The target is a carrier domain-containing protein from Streptomyces.

Target sequence: MEQVRSWLLARNPEVTAIGWDEDLIDSRLIDSLDFPQLLLLLEELAGHELELTAENVVGFRTLRGIRDTVLADTLGTDAVSHE

Starting minibinder sequence: SKKSREERKREVEKLAELWPEIEKRLDEEGAAFNIELVLEAIEELAKKTGNPTAAALALWGYVMRSAPKEKHEEYFKEIIDVLEKLKQ

Backbone model:
């Protein structure tokens, strides 16, 4: 998850921290096109295509939701590592 | 099995190329208050890119930013229905 947080911070240089339940849209940390790019990043971290369900797409609004999506797919392997 | 990571990256890049025209159309037509325009855009982007999940994610981002918050849950459910249909 640190790679996702770092990716968001790099895109928002004025921001120093992002809460687990912070609304990424309301905080303007992420925009419409960022979501497809986020998907690519998550698949690189998981090492395979993610099976995104209807329920998982709801979770992309917060870091916690993103973590839960990746953990459901790659529990206990690459999802918690910094690279 | 189906797609390489490079092919999926290409699909997302294609979506980004198409997005300015789609966003402009959605803004001009008032799609923030007309979910059917959003769903049509998802179907169009899914067909043109071959990546229905990326199309749904981009339009979900559009809705969350553009539509009133009290509509987000309703509109999200409709987006998910279209995504599931497109993945068949």
């Amino acid at each position: 998850m640190e790679q996702v947080r770092s990716w968001l911070l790099a895109r928002n240089p004025e921001v120093t921290a992002i809460g687990w339940d912070e609304d990424l849209i309301d905080s303007r940390l992420i925009d419409s096109l960022d979501f497809p790019q986020l998907l690519l990043l998550l698949e690189e971290l998981a090492g395979h295509e993610l099976e995104l369900t209807a329920e998982n797409v709801v979770g992309f609004r917060t870091l916690r939701g993103i973590r839960d999506t990746v953990l459901a797919d790659t529990l206990g392997t690459d999802a918690v590592s910094h690279e | 099995s189906k797609k390489s990571r490079e092919e999926r990256k290409r699909e997302v890049e294609k979506l980004a190329e198409l997005w300015p025209e789609i966003e402009k159309r959605l803004d001009e037509e008032g799609a923030a208050f007309n979910i059917e325009l959003v769903l049509e855009a998802i179907e169009e982007l899914a067909k043109k890119t071959g990546n229905p999940t990326a199309a749904a994610l981009a339009l979900w981002g559009y809705v969350m930013r553009s539509a009133p918050k009290e509509k987000h849950e309703e509109y999200f459910k409709e987006i998910i229905d279209v995504l599931e249909k497109l993945k068949q």

All structures and binding effects here are computed estimates that would need confirming by experiment.

## Design 1: W19Y/K48E/R65K

In the starting binder, W19 rests against target S32 and L33, K48 has no lasting contact, and R65 sits near the like-charged target R28. If we introduce W19Y/K48E/R65K, predicted binding holds steady. Y19 keeps both neighbours and hydrogen-bonds to S32, while K65 forms a salt bridge with target D31. These polar contacts bring no evident net benefit, so the start remains the parent sequence.

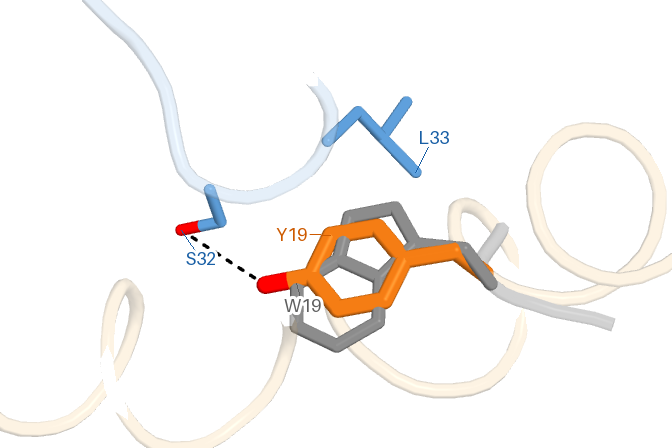
W19Y beside target S32 and L33, with the old side chain in gray, the new one in orange and target residues in blue. Here and below, any dashes link polar atoms that lie close in one sampled model; the text counts only contacts that most of the models share.

## Design 2: M64Q/R65Q

Binder M64 lies against target I25 and R61, and binder R65 is close to target R28. M64Q/R65Q may leave the binder about as potent as the parent sequence, according to the prediction. Q64 retains I25 and hydrogen-bonds to R61, and Q65 bonds to target S32. Such bonds may only repay the cost of displacing water. Neither substitution is kept.

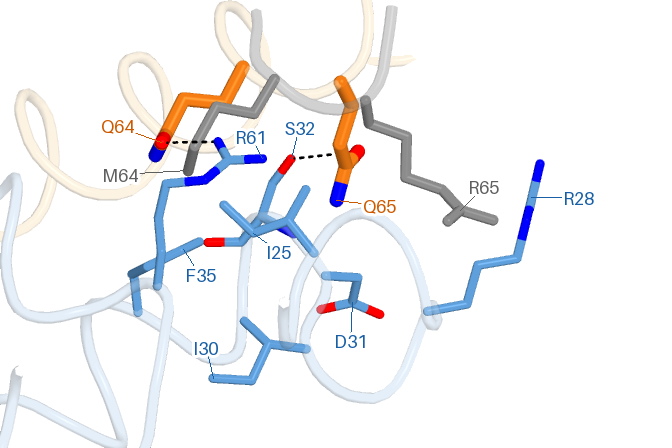
M64Q and R65Q among target I25, R28, S32 and R61.

## Design 3: W60F/I80F

Binder W60, on helix 3, contacts target F35 and V57, and I80, on helix 4, meets target A54. If W60F/I80F is tested, it is expected to come out ahead of the parent sequence. Binder F60 holds only V57, but F80 spans target T53 and A54, and binder A16 gains target L33. The broader contact at position 80 may outweigh the loss at 60. This design becomes the parent sequence.

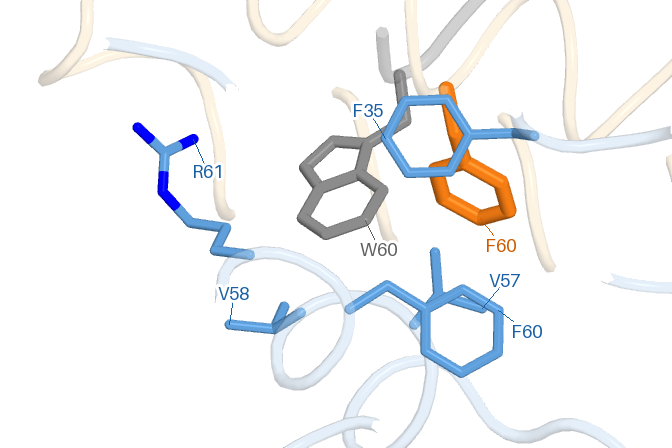
W60F with target F35, V57, V58, F60 and R61.

## Design 4: L15R/G61S

Binder L15, on helix 1, grazes target L33 and P36, while G61, on helix 3, just reaches target S32 and F35. As modelled, L15R/G61S is a large loss for binding. No reliable bound arrangement emerges, so contacts cannot explain the result. A charge beside a nonpolar patch and crowding at position 61 are both possible causes. The pair is dropped.

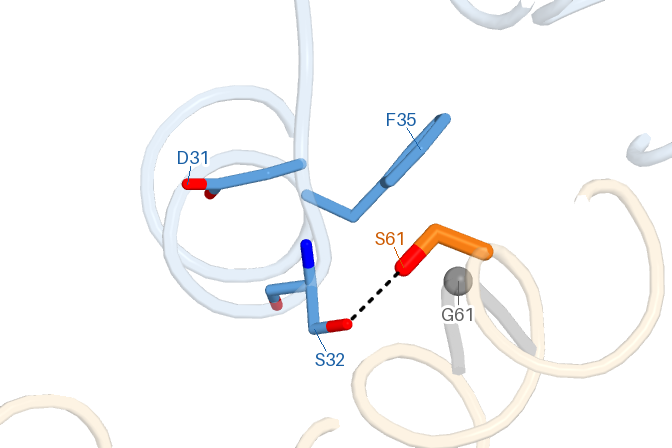
G61S near target D31, S32 and F35.

## Design 5: W19N/A58Q/G61F

Binder W19 covers target S32 and L33, A58 lightly touches target S32 and P36, and G61 skims target S32 and F35. W19N/A58Q/G61F appears detrimental to predicted binding. N19 keeps only L33, Q58 meets P36, and F61 presses on target I25, S32 and F35. Binder E23 gains a hydrogen bond to S32, but Y62 loses its backbone bond there. Added bulk may shift helix 3, and the parent sequence stands.

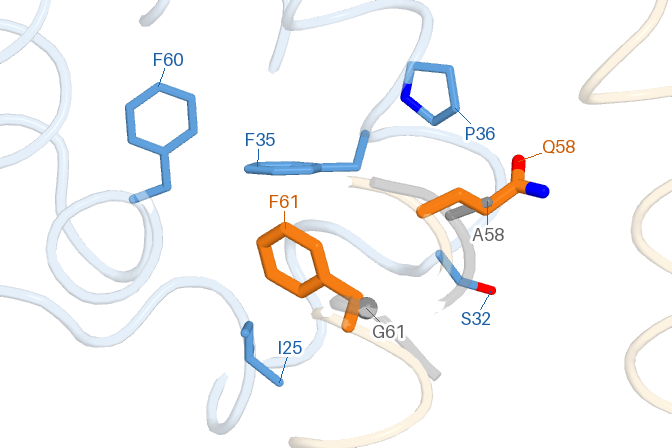
G61F and A58Q facing target I25, S32, F35 and P36.

## Design 6: R5F/F60W/F76T

Binder R5, F60 and F76 touch target E44, V57 and V58, respectively. If we introduce R5F/F60W/F76T, we see much tighter computed binding. On helix 1, F5 adds target L40. The restored W60 spreads across target I25, F35 and V57, T76 meets target A54, and binder R65 gains a salt bridge to target D31. Wider nonpolar coverage is a likely reason, though no single substitution can take the credit. All three enter the parent sequence.

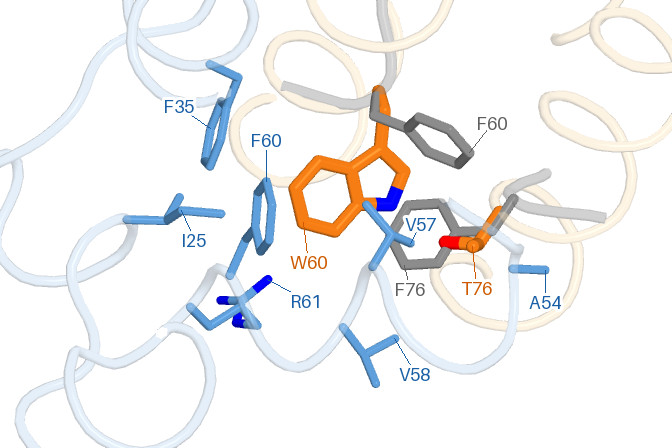
F60W and F76T with target I25, F35, A54, V57 and V58.

## Design 7: A16K/W60Y

Binder A16 brushes target L33, and W60 lies across target I25, F35 and V57. The prediction is that A16K/W60Y may render the binder less potent than the parent sequence. K16 reaches target L33 and Q37, but Y60 lets go of I25. A smaller, more polar ring probably suits this hydrophobic patch less well, although the lysine could also contribute. Both are set aside.

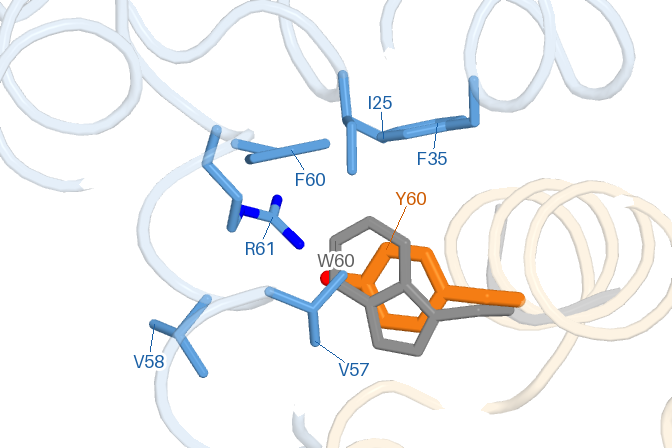
W60Y against target I25, F35 and V57.

## Design 8: W60F/G61S

Binder W60 contacts target I25, F35 and V57, and its neighbour G61 sits at the edge of target S32 and F35. If tested, W60F/G61S is predicted to fall behind the parent sequence. Binder F60 keeps the tryptophan's partners and adds target R61, and S61 leans on S32, but the salt bridge from binder R65 to target D31 disappears. Serine may nudge the helix where glycine allows a close approach. Neither substitution is retained.

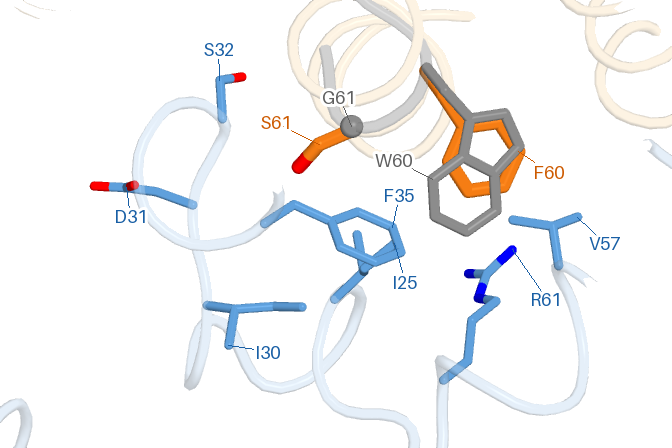
W60F and G61S among target I25, S32, F35, V57 and R61.

## Design 9: Y62T/K69H

The backbone of binder Y62 hydrogen-bonds to target S32, and K69 pairs with target D26 near the positive target R61. On the computed evidence, Y62T/K69H is a non-event for binding. T62 preserves the backbone bond and adds a side-chain bond to S32, while H69 hydrogen-bonds to D26. Losing the salt bridge may be offset by less repulsion from R61. The parent sequence is unchanged.

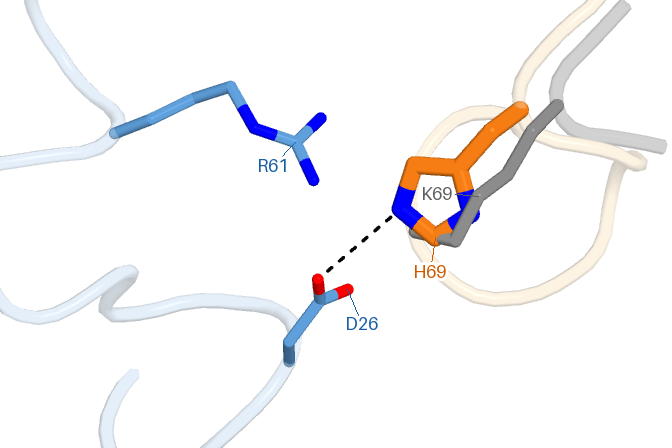
K69H beside target D26 and R61.

## Design 10: S1H/A58Y

At the binder's N-terminus, S1 grazes target E49, while A58 sits against target P36. S1H/A58Y appears strongly detrimental to modelled binding. H1 has no stable partner. Y58 touches target L33 and P36, but target S32 loses both its packing with binder W19 and its bond to the Y62 backbone. The ring is probably too large for this site, and the design is discarded.

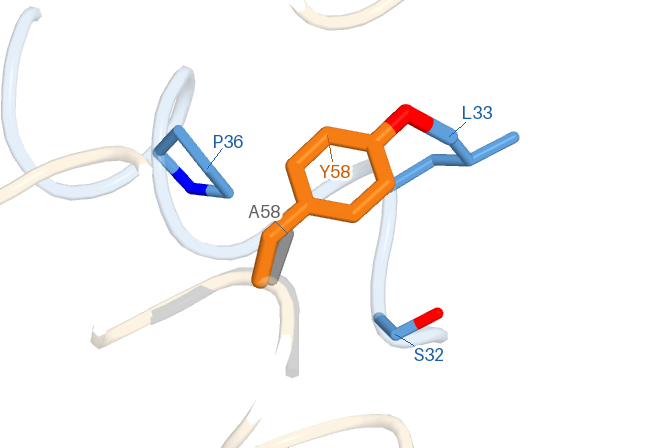
A58Y with target S32, L33 and P36.

## Design 11: A58D/R65L

Binder A58 touches target P36, and R65 bridges to target D31 close to target R28. With A58D/R65L introduced, we see little change in predicted binding. D58 hydrogen-bonds to target S32 and the backbone of target L33, and L65 lies along target I25, R28, D31 and S32. These gains may balance the loss of the salt bridge and of binder Y62's backbone bond. Neither is carried forward.

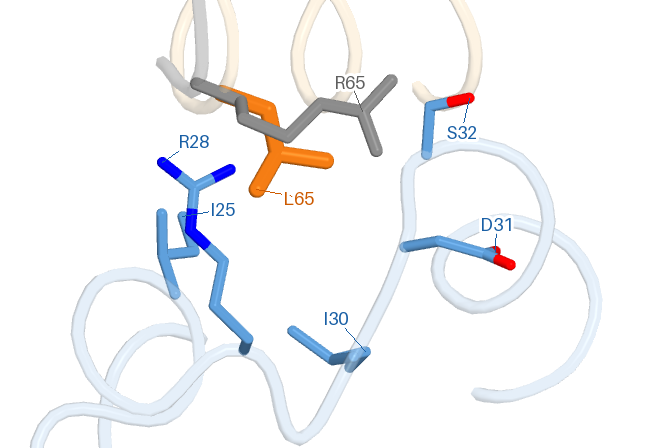
R65L among target I25, R28, I30, D31 and S32.

## Design 12: F5V/K69Y

Binder F5 rests on target L40 and E44, and K69 forms a salt bridge with target D26. F5V/K69Y is expected to leave the binder about as potent as the parent sequence. V5 makes no lasting contact, and Y69 hydrogen-bonds to D26 without placing a charge near target R61. This suggests that neither original side chain is essential, though opposing effects could cancel. The parent sequence stays.

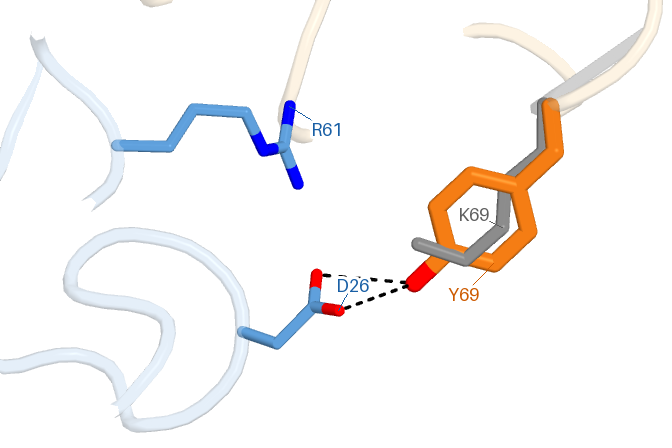
K69Y next to target D26 and R61.

## Design 13: K2G/A58V

Binder K2, in the N-terminal loop, has no regular partner, and A58 contacts target P36. If K2G/A58V is tested, it should, by prediction, come out ahead of the parent sequence. G2 only skims target E49, whereas binder V58 fits against target S32, L33 and P36. Valine plausibly fills spare room without the disruption seen with tyrosine, although its effect is not isolated. Both substitutions join the parent sequence.

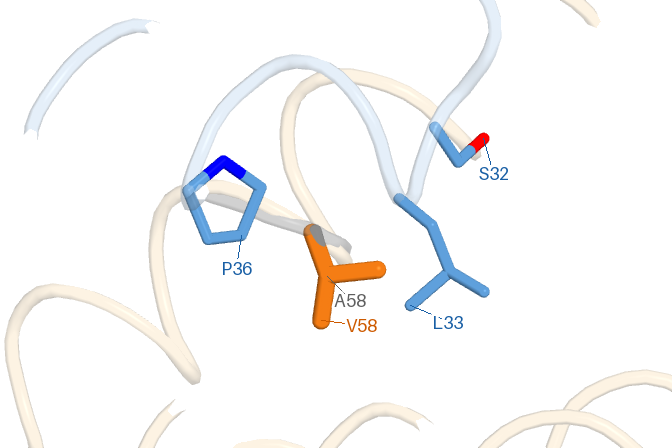
A58V against target S32, L33 and P36.

## Design 14: K3E/W60A

Binder K3 makes glancing contact with target E49, and W60 nestles among target I25, F35, V57 and F60. As computed, K3E/W60A is a loss for binding. E3 finds no stable partner, and A60 scarcely reaches V57. Binder L57 and M64 take over some of the vacated surface, but apparently cannot replace the indole ring. The pair is not kept.

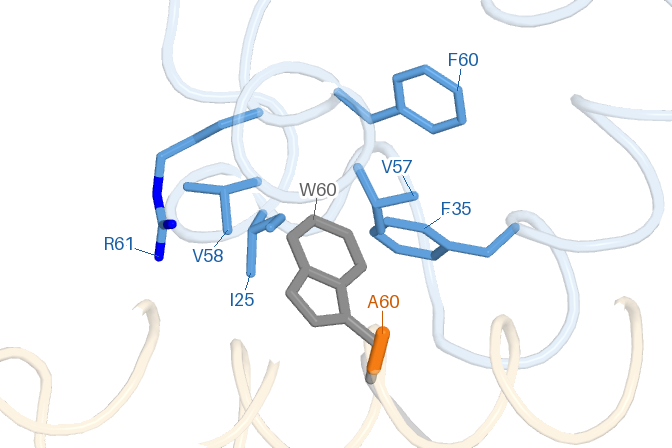
W60A with target I25, F35, V57 and F60.

## Design 15: V12I/A32P/W60Y

Binder V12 contacts target P36 and L40, loop residue A32 has no persistent contact, and W60 covers target I25, F35, V57 and F60. V12I/A32P/W60Y appears harmful to predicted binding. I12 keeps the same partners and P32 gains none. Y60 hydrogen-bonds to target R61 but loses target F60. That may be a poor trade, though the proline could also strain its loop. The parent sequence is retained.

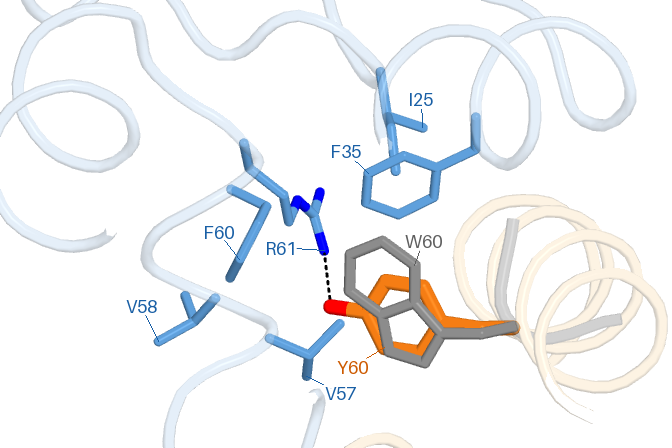
W60Y among target I25, F35, V57, F60 and R61.

## Design 16: L15M/L57A

Binder L15 lightly touches target L33, while L57, on helix 3, sits among target F35, P36, L39 and L52. If we introduce L15M/L57A, we see looser modelled binding. M15 remains marginal, and A57 reaches only F35. The shortened side chain at 57 probably leaves a hydrophobic hollow unfilled. Neither substitution is adopted.

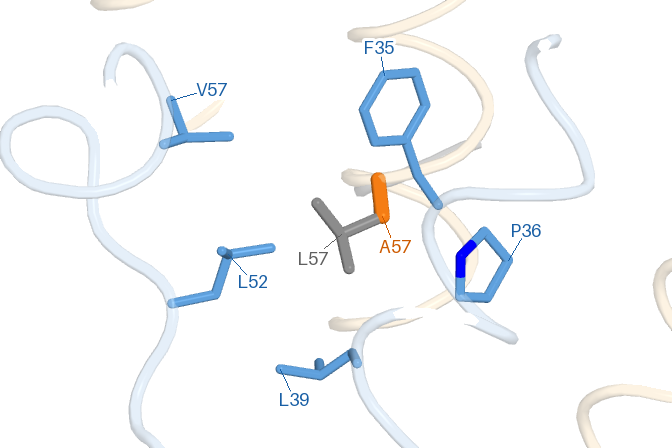
L57A with target F35, P36, L39, L52 and V57.

## Design 17: W60F/H72Q

Binder W60 engages target I25, F35, V57 and F60, and H72, on helix 4, brushes target R61. W60F/H72Q may lower predicted potency relative to the parent sequence. Q72 stays peripheral, binder F60 holds only F35 and V57, and binder K87 loses its salt bridge to target E51. Reduced coverage by the smaller ring is the likeliest cause, and the pair is dropped.

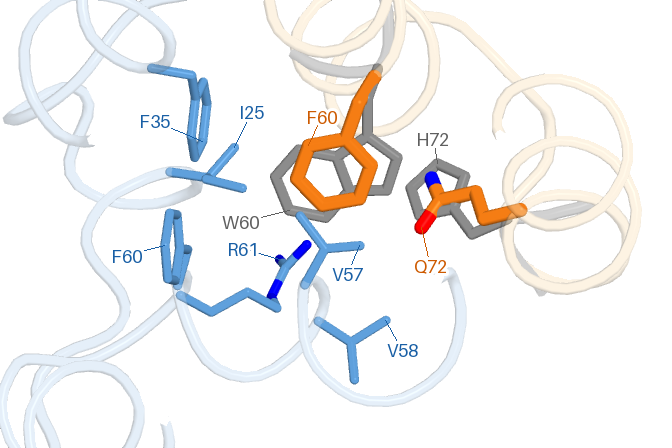
W60F and H72Q near target I25, F35, V57, F60 and R61.

## What the predictions favor

Design 13 ranks highest, with predicted binding far better than that of the start. It carries K2G/R5F/A58V/F76T/I80F.

Its sequence: SGKSFEERKREVEKLAELWPEIEKRLDEEGAAFNIELVLEAIEELAKKTGNPTAAALVLWGYVMRSAPKEKHEEYTKEIFDVLEKLKQ

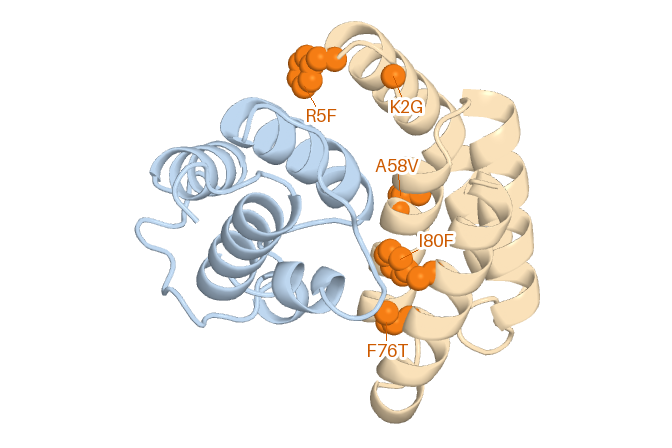
The final complex, with the target in pale blue, the binder in pale orange and side chains that differ from the start as orange spheres.

The predictions favor a hydrophobic face on binder helix 3, sized to fit around target F35 and P36. Leucine at 57 reaches target L39 and L52, a compact valine at 58 meets target S32, L33 and P36, and tryptophan at 60 covers target I25, F35, V57 and F60. Glycine is preferred at 61, since every design replacing it ranks lower, though always alongside other substitutions.

On the flanks, binder V12, A16 and W19 cover target L33, P36 and L40 between them, and F80 lies over target L52 to A54 and V57. Binder R8 forms salt bridges with target E43 and E49, but is never varied. Binder positions 62, 65 and 69 accept different side chains, and new hydrogen bonds there bring no clear predicted gain.

The changes to avoid in the binder appear to be a bulky ring at 58, any added bulk at 61, smaller side chains at 57 or 60, and possibly a positive charge at 15.